The target is a plasmid stabilization protein from Bacteroidota, or possibly one domain of it.

Target sequence: MKIKPFSTELSDEAEADFDKSYEFYYQDSPKVADTLFIRINLSFENIKQNPKSFPVAHKDVRKYVVKKFPFVIYYRIVDAVIQVAAIFHTSRNSEIWDERI

Starting nanobody, numbered sequentially along the chain: QVQLQESGGGLVQPGGSLRLSCAASGRTSGIIVTSWFRQAPGKEREFVATAWVSRDRTFYADSVQGRFTVSRDNAKNTVYLQMNSLKPEDTAVYYCAILIRIRPYIAEIYWGQGTQVTVSS

Structure prediction before any mutation:
């Protein structure tokens, strides 16, 4: 890879989302928690490769559906930074994240 | 900068064994996970095995459980994939991936170039 990629930043709320989900799964299945960690980070890489290729969900926020795992990443693009606003299980009401934008 | 050097691929008969190596060099502080993935022609890259550096924990895809073993040498920043009882469906390009933590839940991912494993004739 010769092109300088975007960087990823998580808001405090998105870090909390990730931490809570990781701890929740870890109590019952470390394998699932580890899968979450890996899948989310693979998703960050996929977003950085093609940041504008995923659908806009609200204003300037885009939605990435995590492959083979029931999570969604909400992010925006600011200059060369992917700013992650939320990491939600697909069962959550995505409209509550409007307070974070 | 992190450089990954994969080795150990090749041609082997069904039932045979191969040992893959992935050595990381350069700026290797912060490695938290080394994983193996594979990609057969026309298919998506799929997970094979993972070794956590700080948690002495490994896990495997169902399709390789009991046949493949991952191990690591933290002093050399090297991970190994021992592949036993190989089947034609294990034929793929095998990639190692290293996750280096840059924040508690953000990692940078570095991929190797891949090494071909062919189980046939």

All structures and mutational effects described here are computational predictions, not measurements.

## Mutant 1: A107L

Ala107, in the nanobody's CDR3, makes a backbone hydrogen bond with target Asn41. Replacing it with leucine is expected to reduce affinity, so the starting design remains the parent. The mutant has no reliably predicted binding mode. With the backbone so close to the target, there may be little room for a larger side chain.

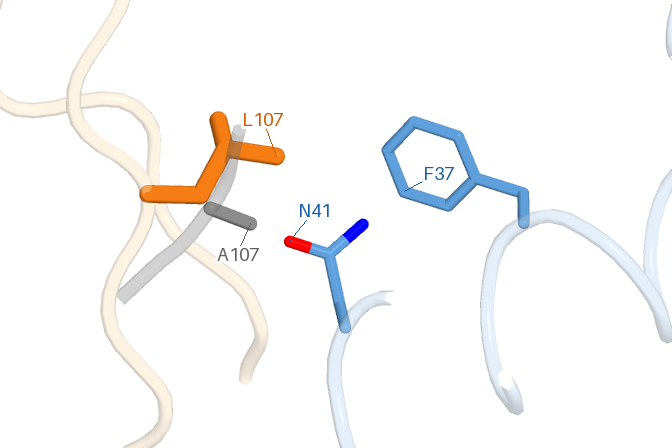
A107L laid onto the parent's pose near target Phe37 and Asn41, with the old side chain gray, the new one orange and target residues blue. These views use one predicted model apiece and draw its polar contacts as dashes; the text follows the consensus of the predictions, so the two can differ.

## Mutant 2: Y105W

Tyr105 in CDR3 lies against target Phe18, Asp19 and Phe37, hydrogen-bonds to Asp19 and makes a backbone hydrogen bond with Asn41. Tryptophan is expected to enhance affinity, and this mutant becomes the parent. Trp105 gives up the bond to Asp19 but keeps the other contacts and reaches target Glu15 and Tyr22. Its broader ring probably covers this aromatic patch more fully.

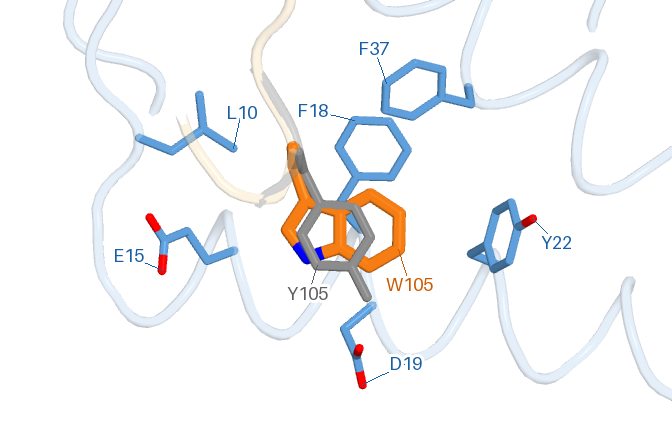
Y105W with target Glu15, Phe18, Asp19, Tyr22 and Phe37.

## Mutant 3: F59K

Phe59 in CDR2 rests on target Lys31 and Asp34. With lysine here, predicted affinity is essentially unchanged, and the parent is kept. Lys59 finds no lasting partner, and the nanobody shifts on the target, losing some contacts and gaining others. These changes may offset one another.

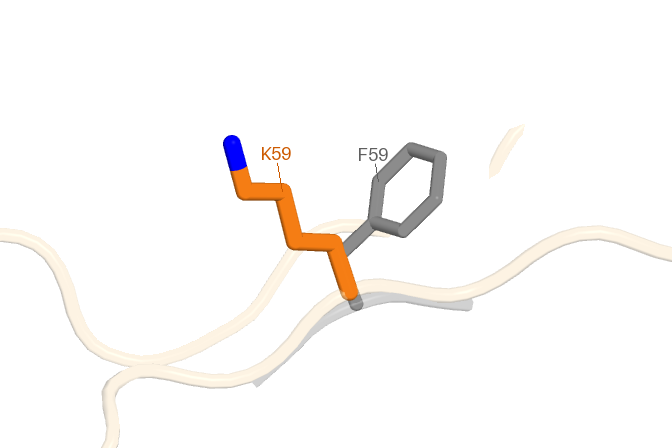
F59K, with the parent laid onto the mutant's pose and no target residue near enough to draw.

## Mutant 4: I109M

Ile109 in CDR3 contacts target Leu42 and Glu45. The change to methionine is expected to reduce affinity and is not kept. Met109 touches the same residues, but the nanobody's framework loses two interactions: its Phe37 with target Leu42, and its Glu44 salt bridge with target Lys67. A longer, more flexible side chain may fit less neatly here.

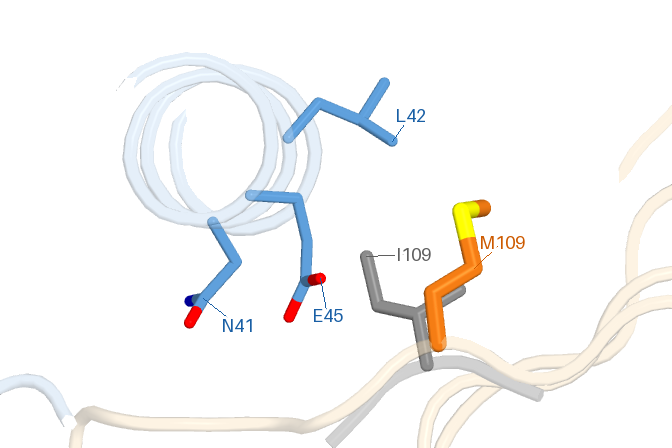
I109M beside target Asn41, Leu42 and Glu45.

## Mutant 5: V33T

Val33 in CDR1 sits against target Ile38. Lower affinity is expected with threonine, so valine stays. Thr33 still touches Ile38, although the nanobody's Ile109 loses contact with target Leu42. Threonine has nearly the shape of valine, which suggests that the cost comes from placing a hydroxyl against a nonpolar surface.

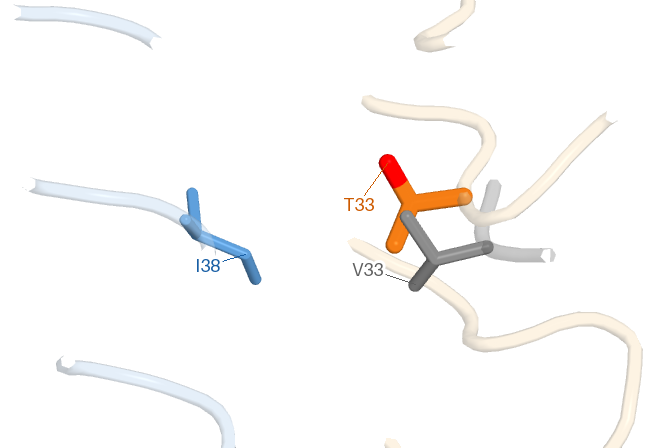
V33T next to target Ile38.

## Mutant 6: I109R

Arginine replaces the nanobody's Ile109, which lies on target Leu42 and Glu45. This is expected to reduce affinity sharply, and the parent stands. No dependable pose emerges for the mutant. Although arginine could in principle pair with Glu45, a long, charged side chain probably suits the surface around Leu42 poorly.

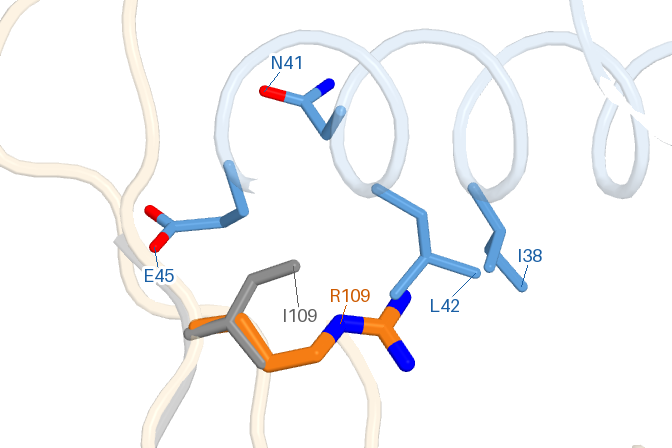
I109R laid onto the parent's pose, with target Ile38, Asn41, Leu42 and Glu45.

## Mutant 7: F59L

The nanobody's Phe59, in contact with target Lys31 and Asp34, now becomes leucine. Affinity is expected to stay about the same, and the mutation is not adopted. Leu59 touches only Lys31. Since neither leucine nor lysine makes much difference, the aromatic ring seems to contribute little.

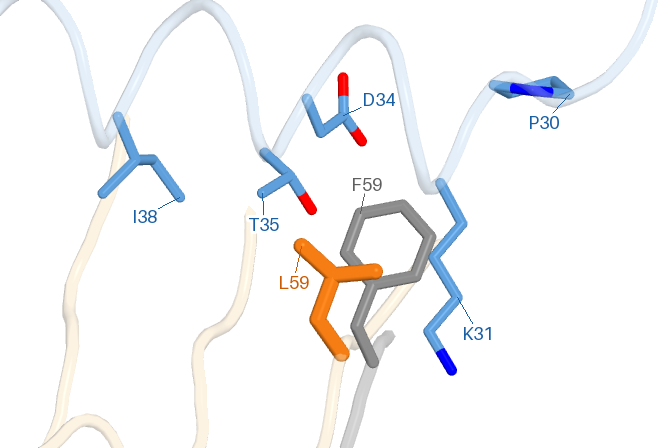
F59L among target Pro30, Lys31, Asp34, Thr35 and Ile38.

## Mutant 8: W105M

The parent's Trp105 spans target Glu15, Phe18, Asp19, Tyr22 and Phe37. Methionine is expected to reduce affinity, and tryptophan is retained. Met105 keeps all these contacts except Glu15. Nearby, the nanobody's Arg103 gains a salt bridge with Glu15, while its Ile106 loses target Thr8. A slender chain probably cannot match the packing of a broad, rigid ring, even with similar neighbors.

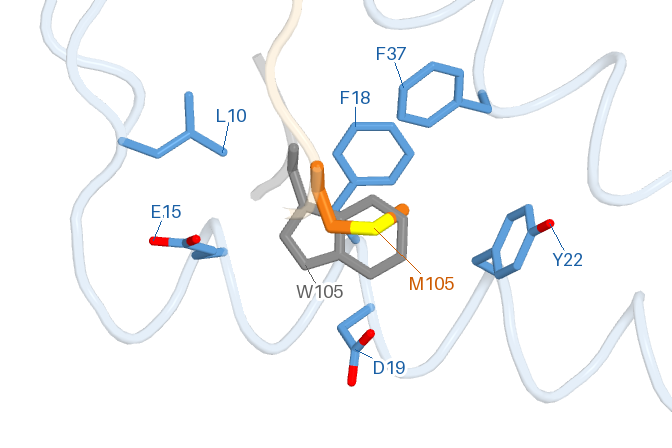
W105M with target Glu15, Phe18, Asp19, Tyr22 and Phe37.

## Mutant 9: R101K

Arg101 in CDR3 only grazes target Phe37. Substituting lysine leaves expected affinity much as it was, so the parent is unchanged. Lys101 makes no persistent contact with the target, consistent with a peripheral position where one positive side chain serves as well as another.

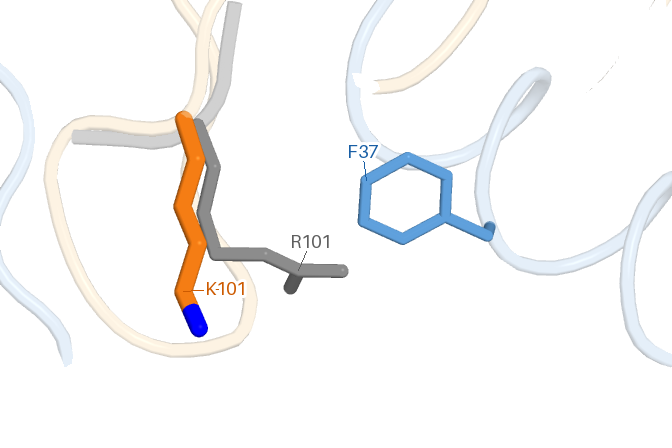
R101K near target Phe37.

## Mutant 10: I109V

Here the nanobody's Ile109, against target Leu42 and Glu45, is shortened to valine. The mutation is expected to enhance affinity and joins Y105W in the parent. Val109 keeps both contacts. The framework salt bridge from Glu44 to target Lys67 disappears, as it does with methionine, so its loss cannot explain the opposite outcomes. The series suggests that a compact, nonpolar side chain fits best.

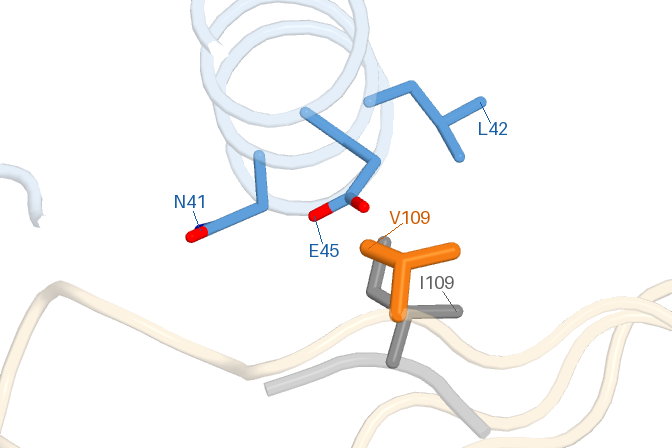
I109V beside target Asn41, Leu42 and Glu45.

## Mutant 11: W52M

Trp52 in CDR2 contacts target Asp34, Phe37 and Ile38. Methionine at this position is expected to enhance affinity, making the mutant the new parent. Met52 touches Asp34 and Ile38 but not Phe37, and the nanobody's Arg55 loses its salt bridge with Asp34. The contacts do not explain the gain, though a flexible side chain may settle more easily against the target helix.

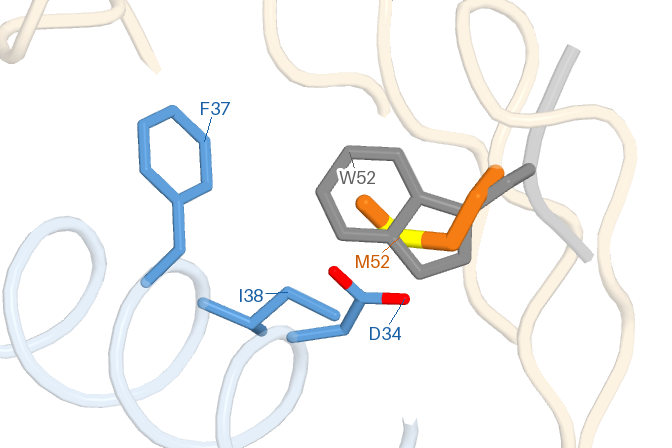
W52M with target Asp34, Phe37 and Ile38.

## Mutant 12: R57K

Arg57 in CDR2 lies against target Pro30 and forms a salt bridge with Asp34. A large drop in affinity is expected with lysine, and arginine stays. Lys57 holds neither contact despite carrying the same charge. Arginine's reach and flat guanidinium group probably allow it to pack and pair at once, which may matter more now that the nanobody's Arg55 no longer pairs with Asp34.

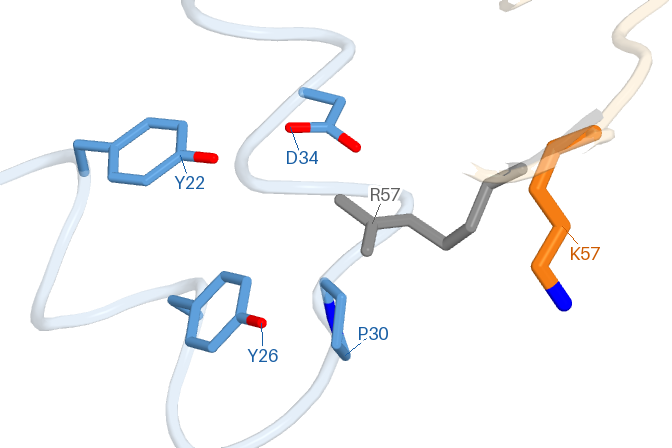
R57K near target Tyr22, Tyr26, Pro30 and Asp34.

## Mutant 13: W105Y

In the current parent, Trp105 packs against target Phe18, Asp19, Tyr22 and Phe37. Restoring the original tyrosine is expected to reduce affinity greatly, so the parent is kept. Tyr105 regains the hydrogen bond to Asp19 and touches Glu15, but loses Tyr22 and Phe37. The nanobody's Arg57 also loses target Pro30. The polar bond apparently cannot make up for the lost packing.

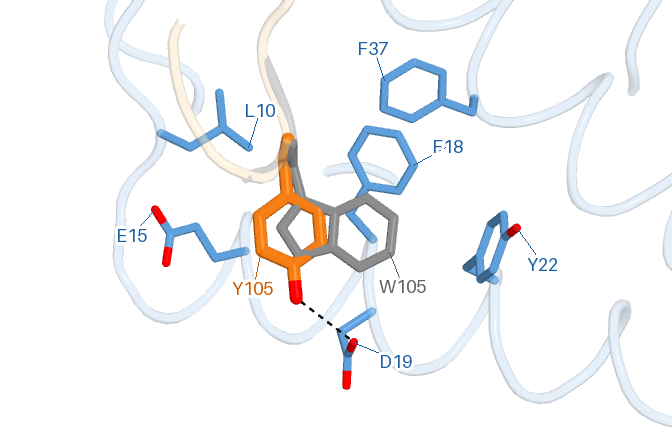
W105Y with target Glu15, Phe18, Asp19, Tyr22 and Phe37.

## Mutant 14: W105R

The same Trp105, lying on target Phe18, Asp19, Tyr22 and Phe37, is changed to arginine. Expected affinity falls steeply, and tryptophan is again retained. Arg105 forms a salt bridge with Asp19 and touches Glu15 and Phe18, but misses Tyr22 and Phe37. Covering the aromatic residues seems more valuable than complementing the acidic ones beside them.

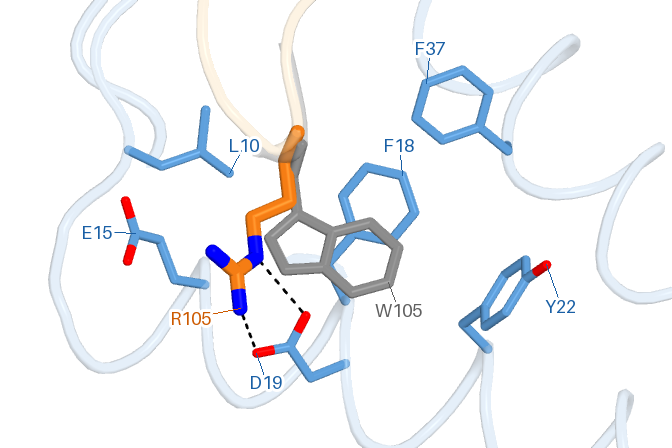
W105R with target Glu15, Phe18, Asp19, Tyr22 and Phe37.

## Mutant 15: T50P

Thr50 in CDR2 makes only light contact with target Ile38. Proline is expected to reduce affinity and is not carried forward. Pro50 brushes Ile38 in the same way, and the nanobody's Phe47 and Trp111 gain contacts with target Ile38 and Leu42, respectively. The contacts therefore offer no explanation. Proline, which lacks an amide hydrogen, may disturb the nanobody's own strand.

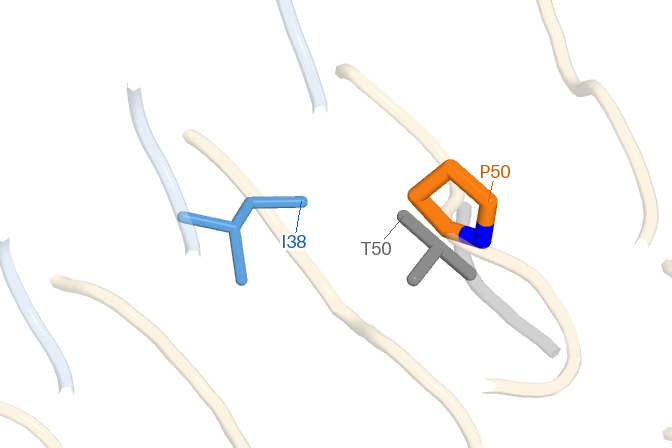
T50P next to target Ile38.

## Mutant 16: S54E

Ser54 in CDR2 has no consistent contact with the target. Changing it to glutamate is expected to enhance affinity, and the mutation enters the parent. Glu54 has no steady partner on the target either, so any benefit is presumably indirect, perhaps through loop shape or longer-range electrostatics.

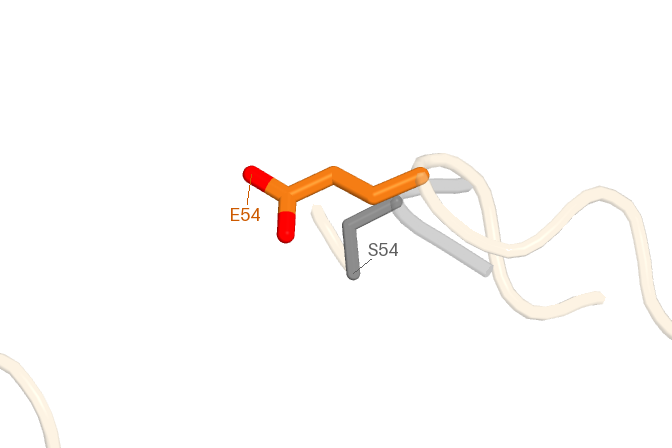
S54E, with no target residue near enough to draw.

## Mutant 17: A107L

Leucine again replaces the nanobody's Ala107, which still makes its backbone hydrogen bond with target Asn41. In this parent, the mutation is expected to reduce affinity severely, and alanine stays. Once more, no reliable pose is found. The same direction of change in two backgrounds supports the inference that space here is tight.

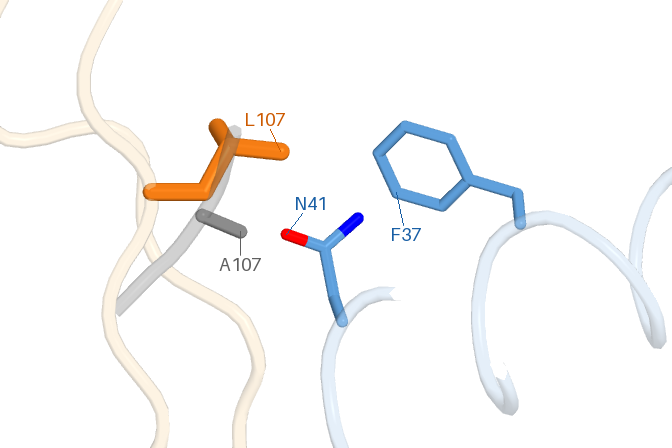
A107L laid onto the parent's pose near target Phe37 and Asn41.

## Mutant 18: I32V

Ile32 in CDR1 touches target Phe37. Valine is expected to have little effect on affinity, and the parent is retained. Val32 keeps the contact, and the neighboring Val33 now reaches Phe37 as well. Either branched, nonpolar residue seems adequate.

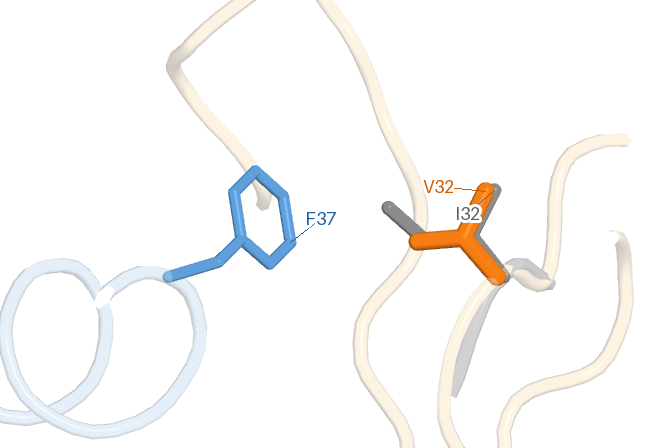
I32V beside target Phe37.

## The resulting design

The best design is mutant 16, which carries W52M, S54E, Y105W and I109V. Its interface is predicted with confidence, and its expected affinity is far higher than that of the starting nanobody.

Final sequence: QVQLQESGGGLVQPGGSLRLSCAASGRTSGIIVTSWFRQAPGKEREFVATAMVERDRTFYADSVQGRFTVSRDNAKNTVYLQMNSLKPEDTAVYYCAILIRIRPWIAEVYWGQGTQVTVSS

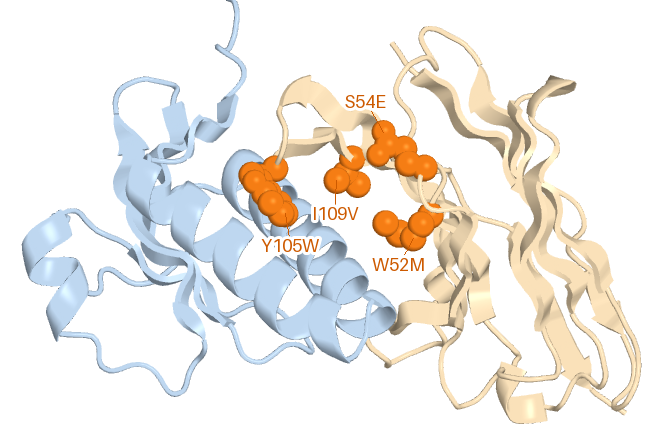
The final complex, with the target pale blue, the nanobody pale orange and the side chains that differ from the start as orange spheres.

## What the target favors

The predictions favor a binder that covers the target's nonpolar helical surface with side chains of the right size. In CDR3, position 105 does best with tryptophan, spanning target Phe18, Tyr22 and Phe37. Position 107 favors a small residue where the backbone meets target Asn41, and position 109 favors compact valine against Leu42. In the final model, the nanobody's Ile106 also contacts target Thr8 and Leu10, and its Glu108 pairs with Lys48 while lying near the like-charged Glu45, but neither position is tested.

In CDR1, branched nonpolar residues at 32 and 33 suit target Phe37 and Ile38. CDR2 favors arginine at 57 to engage target Pro30 and Asp34, along with methionine at 52 and glutamate at 54 for reasons that remain unclear. Positions 59 and 101 tolerate the substitutions tried.

The predictions argue against added bulk at 107, long or charged side chains at 109, a hydroxyl at 33, proline at 50 and lysine at 57. They also discourage trading the aromatic packing at 105 for a hydrogen bond or salt bridge to target Asp19.